The target is a DUF1330 domain-containing protein from Mycobacterium kubicae.

Target sequence: MSVYFVVNAAITNPGLLAEYMAEVAPVLSQIPCKVLVVDDDSEVIEGQPAGARTVILEFPSRQEFNEFYNSPQYEPLLGKRLAATEGFALLVSGLSADSSGPAPTT

Starting antibody Fv, numbered sequentially along each chain: VH: EVQLVESGPGLVKPSETLSLTCTVSRFSVRDYILTWIRQPPGKGLEWIGGIFFNLATFYSSWAKSRVTISVDTSKNQFSLKLSSVTAADTAVYYCARNGREGGRLVYAFDLWGQGTLVTVSS VL: DIQMTQSPSSLSASVGDRVTITCQSIKSDIDIGLGWYQQKPGKAPKLLIYEASTLQSGVPSRFSGSGSGTDFTLTISSLQPEDFATYYCAGIDKNTLVSTFGQGTKVEIK

Co-folded model of the target and the binder:
Amino acid sequence: MSVYFVVNAAITNPGLLAEYMAEVAPVLSQIPCKVLVVDDDSEVIEGQPAGARTVILEFPSRQEFNEFYNSPQYEPLLGKRLAATEGFALLVSGLSADSSGPAPTT
Amino acid sequence: EVQLVESGPGLVKPSETLSLTCTVSRFSVRDYILTWIRQPPGKGLEWIGGIFFNLATFYSSWAKSRVTISVDTSKNQFSLKLSSVTAADTAVYYCARNGREGGRLVYAFDLWGQGTLVTVSS
Amino acid sequence: DIQMTQSPSSLSASVGDRVTITCQSIKSDIDIGLGWYQQKPGKAPKLLIYEASTLQSGVPSRFSGSGSGTDFTLTISSLQPEDFATYYCAGIDKNTLVSTFGQGTKVEIK
């Protein structure tokens, strides 16, 4: 069952965020996640978000997310992201199996 | 067939900016690390830099001061700008991508464009 | 940037010969990011081997890669007429994603 890591935040330190993005890219490239959204100018349709930055990553499972989020490689990078932004993050379960339907035979 | 196609001016004057575009078909620029590589006539391959979606750019040490790589997801294109060119920048320029295996990016260039010659001359 | 040293810079061989080309990383461990490429005149390079030893789909089994750490080898077990080309190794630093090509090895007919 796919899960989605959803971050919404205000950017408080753009330079530090840029460092985070450069350092997290090699980590993300080596795991089976998809970068679905990186939008620093999210349009508010309704409600009060924490800020204009929205990031959505898709993971194949909660286990894959937990292995990434709790890894020694990610721990110092998380500190940079939290220092560069103010906001929240959610781990969201997918409703349908279209991304986890019959696996593409390769 | 998966395709990358380089386009841009074949002739650039010294001190100007070299500007190239790679048009990608049959896969999304969002899903791969995308790369520029050049080859001066009669010489070896030289890696310039790459981009992973709008997440991050990576440059060789000589490229950091002169090169900008960017992506346009709406056109499924990525581009190279190389400033302040000299005759030493005359080369065939290739765009390429890193492969994927089981959802992970593979650190190898599995698909290449045909290349485009750019000559720097008065 | 990582540094990749290929040897030899050129060699002459006959059809049927076993050919060995080496590539050495002077600084960092890159065996996950090590690839071998073949280039014929006027053509783009073609990936042969990735992750040091994995054969790319559609590449003949006479090509193989070996090595780890800092020392890597491309072997052509029985050289064919279509194998006369220039070969490059390339290493990718897995911490920075910066890549570097070796200087190339030209394989010529004897």

All structures and outcomes here are computed predictions, not laboratory measurements.

## Candidate 1: VL L97D

VL L97, in CDR-L3, packs against target P26. Is the L97D variant going to bind worse?

Yes, far worse by prediction, with no reliable pose. A charged carboxylate is probably a poor partner for proline's nonpolar ring. The starting design stays.

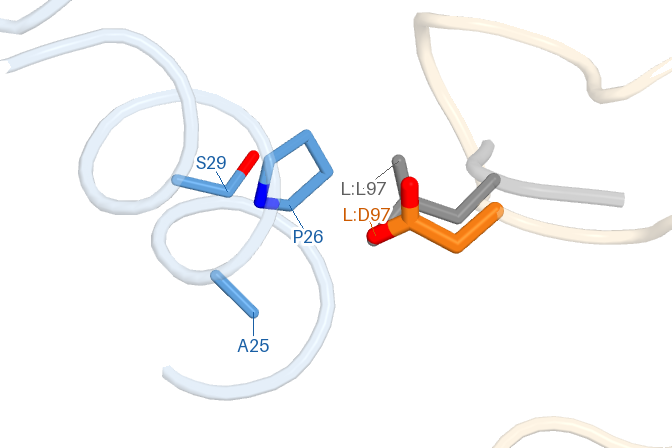
VL L97D near target A25, P26 and S29, with the old side chain gray, the new one orange and target residues blue. Only one of the repeated predictions is pictured each time, with dashes for its possible hydrogen bonds; only those that persist from model to model count as bonds in the text.

## Candidate 2: VH L55R

VH L55, in CDR-H2, rests on the target's helical M21, A25 and L28. Does L55R enhance affinity, reduce it or leave it alone?

It is predicted to be neutral and is not kept. Arginine only grazes target V38, and several contacts with target S29 and Q30 disappear. A new hydrogen bond from VH N54 to the target's M21 backbone may compensate.

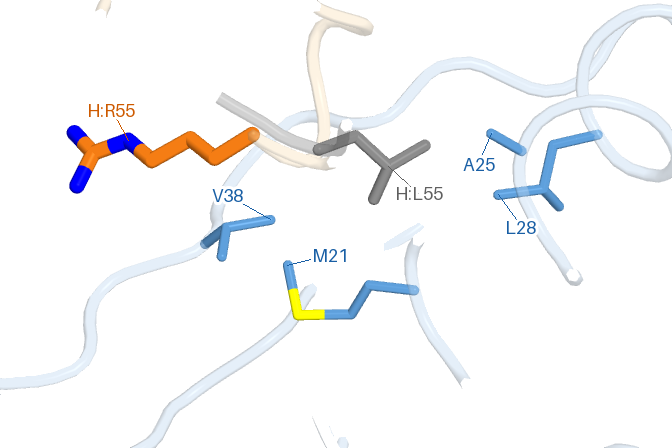
VH L55R near target M21, A25, L28 and V38.

## Candidate 3: VH F53I

VH F53, in CDR-H2, lies against V35 on a target strand. Is F53I tolerated without loss of affinity?

Yes, predicted affinity is about unchanged. Isoleucine hardly reaches V35, suggesting that this contact contributes little. The change is not kept.

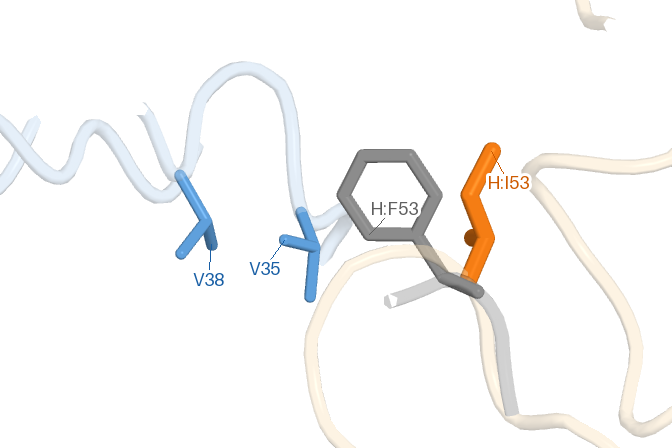
VH F53I near target V35 and V38.

## Candidate 4: VH F52L

VH F52, also in CDR-H2, covers target A25 and S29. How does F52L alter recognition of the target?

Predicted recognition worsens, so F52 stays. Leucine holds A25 but loses S29. Elsewhere, VH L55 leaves target A25, and VH R104 and L105 lose contacts with target Q30, although VL K94 gains one. Leucine may fit this stretch of helix less well than the ring.

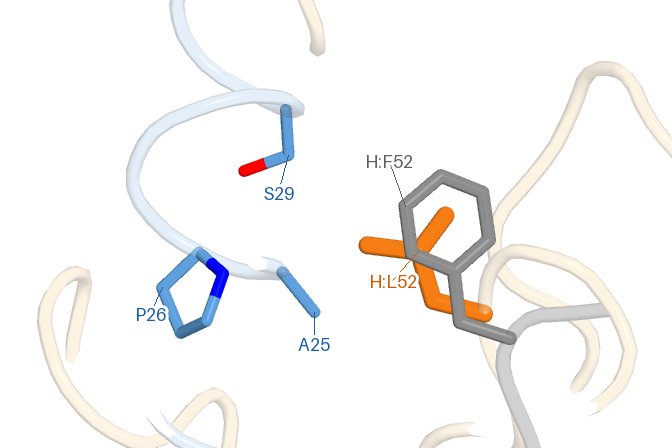
VH F52L near target A25, P26 and S29.

## Candidate 5: VH R30S+F53M

VH R30, in CDR-H1, hydrogen-bonds to the target's L36 backbone, while VH F53 touches target V35. Is binding better after R30S+F53M, or not?

Not better: it is predicted to be about equal, and neither change is kept. Methionine still meets V35, serine just brushes it, and VH N54 gains a hydrogen bond to the target's V38 backbone. The arginine's bond appears dispensable in this combination.

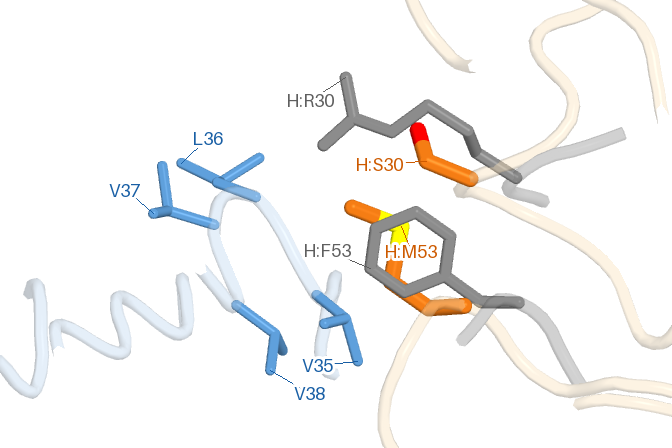
VH R30S+F53M near target V35, L36, V37 and V38.

## Candidate 6: VH F52L+L55M

Between them, VH F52 and L55 cover target M21, A25, L28 and S29. Will the F52L+L55M variant bind worse?

Yes, it is predicted to, and it yields no trustworthy pose. F52L was unfavorable alone, so methionine cannot be singled out, though it evidently offers no rescue. Both changes are dropped.

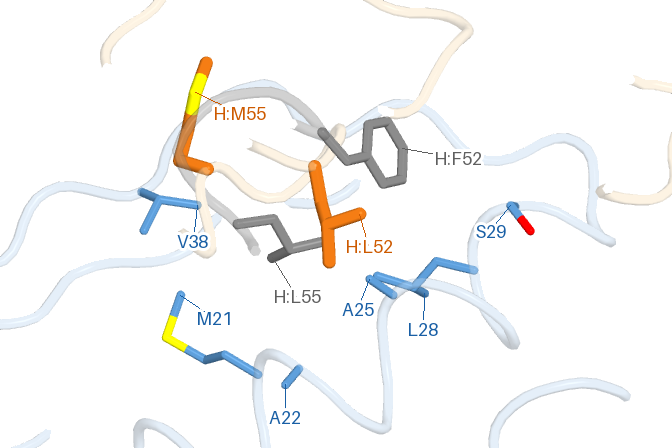
VH F52L+L55M near target M21, A22, A25, L28, S29 and V38.

## Candidate 7: VH L55T

VH L55 sits against the nonpolar target residues M21, A25 and L28. Is L55T affinity-enhancing, affinity-reducing or neutral?

Strongly affinity-reducing in the prediction, with no dependable pose, so L55 stays. Threonine may be too short for this patch. Polarity alone is an unlikely explanation, since the long, charged arginine was tolerated.

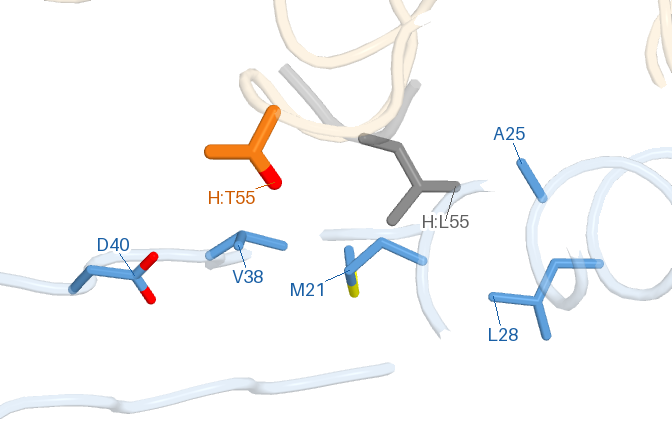
VH L55T near target M21, A25, L28, V38 and D40.

## Candidate 8: VH L105F

VH L105, in CDR-H3, packs against target S29, while its backbone hydrogen-bonds to the S29 backbone and to target Q30. Is L105F tolerated without losing affinity?

Yes, and predicted affinity even improves, making this the best design so far. Phenylalanine keeps both S29 contacts but loses the Q30 bond. VH Y107 shifts its hydrogen bond from Q30 to the S29 backbone, the VL K94 backbone bonds to Q30, and VH R104 leaves Q30. A broad ring may seat the loop better over S29.

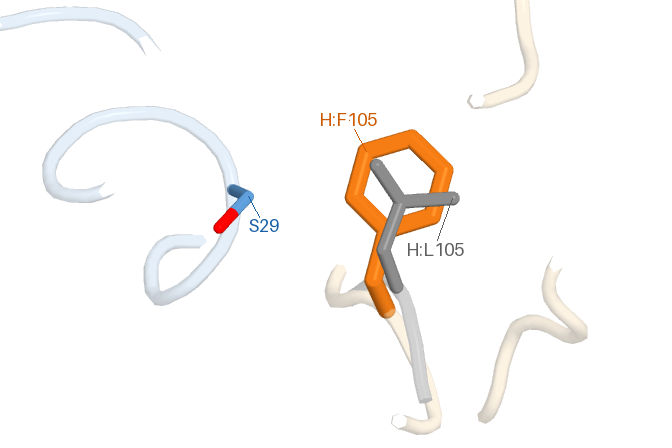
VH L105F near target S29.

## Candidate 9: VL K94R

VL K94, in CDR-L3, now packs against target Q30 and hydrogen-bonds to it through its own backbone. What does K94R do to recognition?

Predicted recognition is about unchanged, so K94 stays. Arginine preserves both contacts, and VH N54 gains a bond to the target's V38 backbone. Either long, basic side chain seems to serve, as expected when the hydrogen bond uses the main chain.

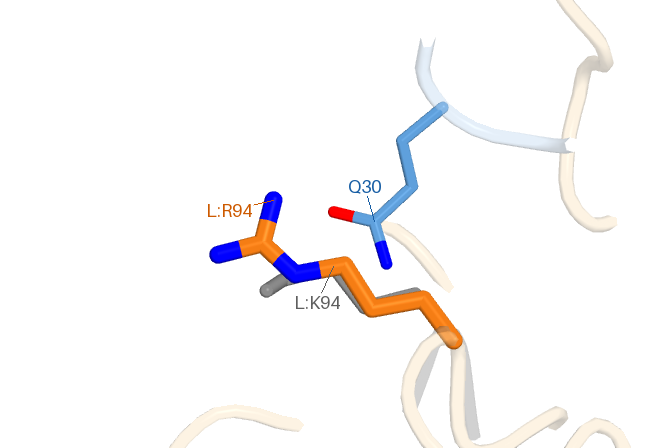
VL K94R near target Q30.

## Candidate 10: VH F52I

In the best design so far, VH F52 touches target A25, L28 and S29. Does F52I make binding better, or not?

Not better; predicted binding is much the same, and F52 stays. Isoleucine holds A25 and S29, though both it and VH L55 lose target L28. A ring is therefore not essential. Retaining S29 may distinguish isoleucine from leucine, although leucine was tried before L105F.

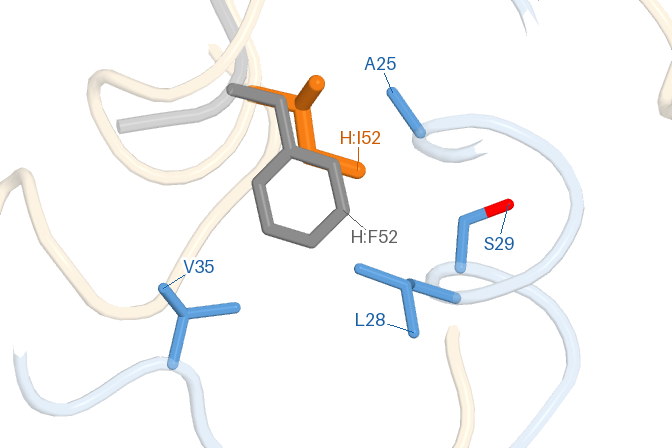
VH F52I near target A25, L28, S29 and V35.

## Candidate 11: VH F52N

VH F52 presents a nonpolar face to target A25, L28 and S29. Is F52N going to weaken binding?

Yes, predicted binding is far worse, and no convincing pose emerges. A small polar amide probably cannot replace the hydrophobic packing against the helix. The change is dropped.

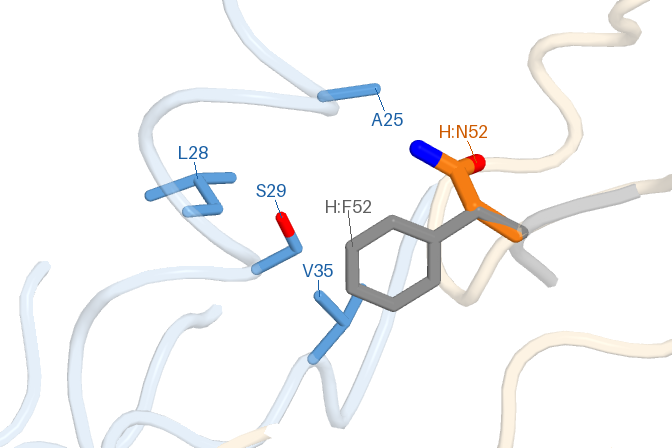
VH F52N, overlaid on the earlier design's pose, near target A25, L28, S29 and V35.

## Candidate 12: VH F52Y+L55I

VH F52 contacts target A25, L28 and S29, and VH L55 contacts target M21, A25, L28 and V35. Does F52Y+L55I raise affinity, lower it or neither?

The pair is predicted to raise it and joins L105F in the best design so far. Tyrosine keeps the ring's contacts and adds V35, while isoleucine keeps all but L28. VH N54 also bonds to the target's V38 backbone, and VL L97 reaches target A25. The pair may bridge helix and strand more snugly, but neither change can be credited alone.

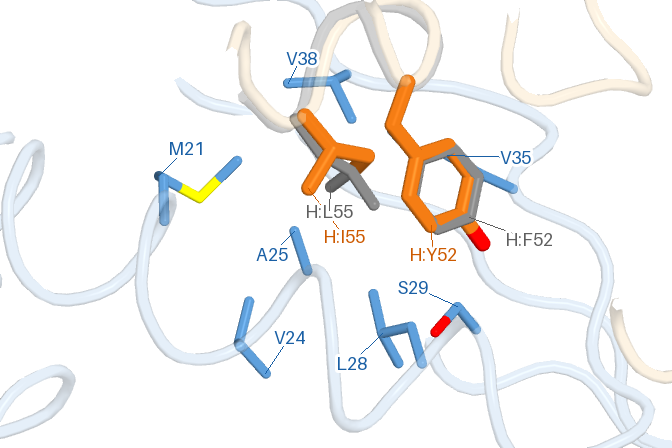
VH F52Y+L55I near target M21, V24, A25, L28, S29, V35 and V38.

## Candidate 13: VH Y107L

VH Y107, in CDR-H3, hydrogen-bonds to target S29 and packs against S29 and Q30. Can Y107L be made without loss of affinity?

Yes, predicted affinity even rises, and the change is carried forward. Leucine touches only Q30. The backbone bond to Q30 passes from VL K94 to VH F105, and VL L97 leaves target A25. The smaller side chain may let CDR-H3 settle better, though the contacts do not clearly explain the gain.

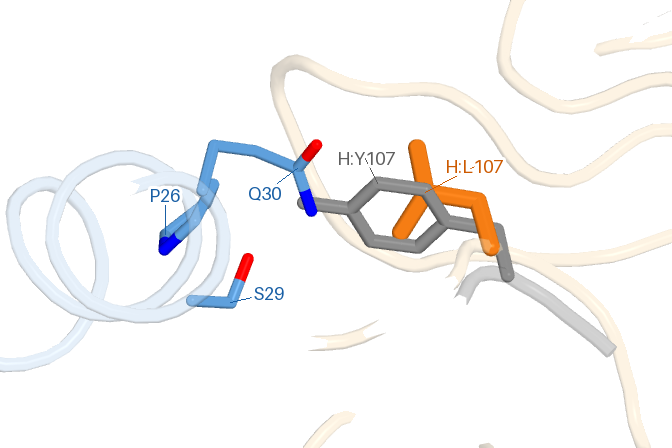
VH Y107L near target P26, S29 and Q30.

## Candidate 14: VL L97F

VL L97 still rests on target P26. How does L97F affect recognition?

Predicted recognition worsens greatly, so L97 stays. Phenylalanine touches more of the target, reaching A25, P26 and S29, but VH Y52 loses target L28 and VH L107 loses target Q30. The bulky ring may push the helix away from its VH partners.

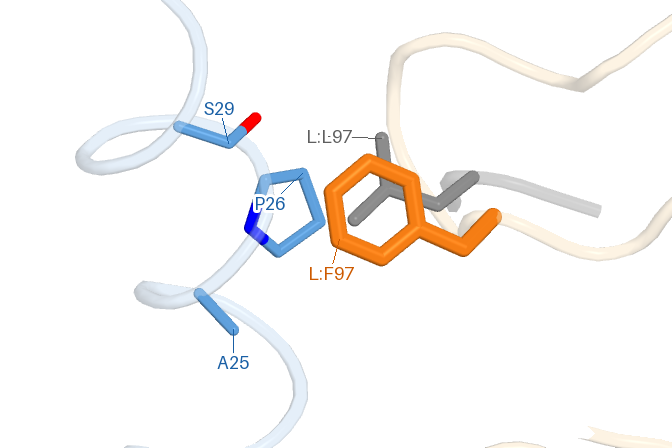
VL L97F near target A25, P26 and S29.

## Candidate 15: VH F105M

VH F105 packs against target S29 and makes backbone hydrogen bonds with S29 and Q30. Is binding better after F105M, or not?

No, it is predicted to be worse, and F105 stays. Methionine keeps the S29 contacts, but the Q30 bond returns to VL K94 and VH Y52 loses target L28. Like leucine, methionine may support the loop less well than a rigid ring.

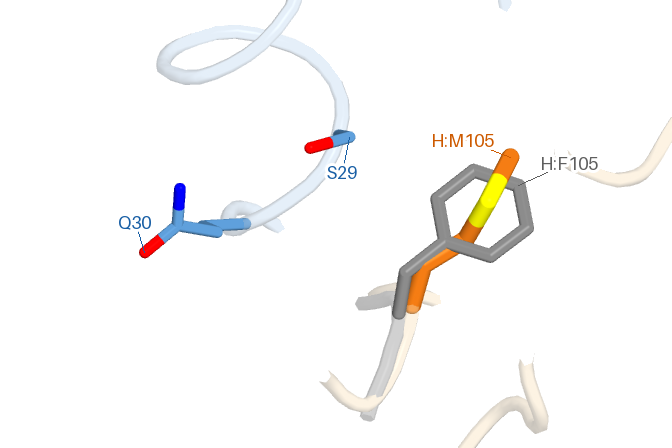
VH F105M near target S29 and Q30.

## Candidate 16: VH R104K + VL K94R

VH R104, in CDR-H3, lies against target Q30 and I31, while VL K94 now only skims target P26. Will R104K+K94R bind worse?

No, about equally by prediction, and neither change is kept. The lysine adds target P32, the arginine remains peripheral, and VL L97 regains target A25. Both swaps preserve charge and a long stem, which may explain the similar result.

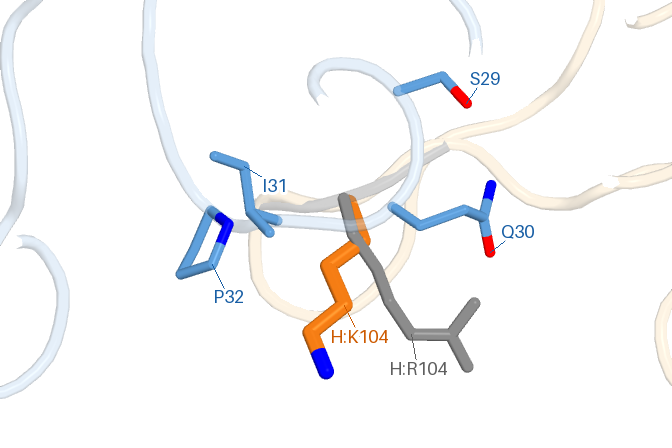
VH R104K near target S29, Q30, I31 and P32.

## What the target wants

The best design overall carries VH F52Y+L55I+L105F+Y107L. It has a confidently modelled interface and is predicted to bind far better than the starting design.

Final sequence: VH: EVQLVESGPGLVKPSETLSLTCTVSRFSVRDYILTWIRQPPGKGLEWIGGIYFNIATFYSSWAKSRVTISVDTSKNQFSLKLSSVTAADTAVYYCARNGREGGRFVLAFDLWGQGTLVTVSS VL: DIQMTQSPSSLSASVGDRVTITCQSIKSDIDIGLGWYQQKPGKAPKLLIYEASTLQSGVPSRFSGSGSGTDFTLTISSLQPEDFATYYCAGIDKNTLVSTFGQGTKVEIK

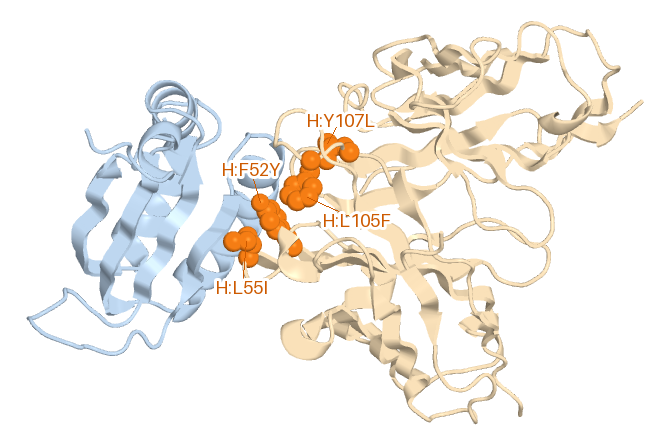
The final complex, with the target pale blue, the binder pale orange and side chains that differ from the start as orange spheres.

The predictions favor mostly nonpolar packing along the target helix from M21 to Q30, extending onto strand residues V35 and V38. VH Y52 and I55 together cover target M21, A25, L28, S29 and V35, with VH N54 against V38. Position 52 suits an aromatic ring and tolerates isoleucine, while position 55 suits leucine or, alongside Y52, isoleucine.

At the helix's end, the predictions favor phenylalanine at VH 105, with its backbone bonded to target S29 and Q30, and leucine at VH 107 against Q30. Target P26 is best met by the medium-sized, nonpolar leucine at VL 97. VH 30, 53 and 104 and VL 94 appear more forgiving of the changes tried.

The predictions argue against aspartate or phenylalanine at VL 97, asparagine or leucine at VH 52, threonine at VH 55, and giving up the ring at VH 105. Extra contact at one position is no advantage if it unsettles the neighbors.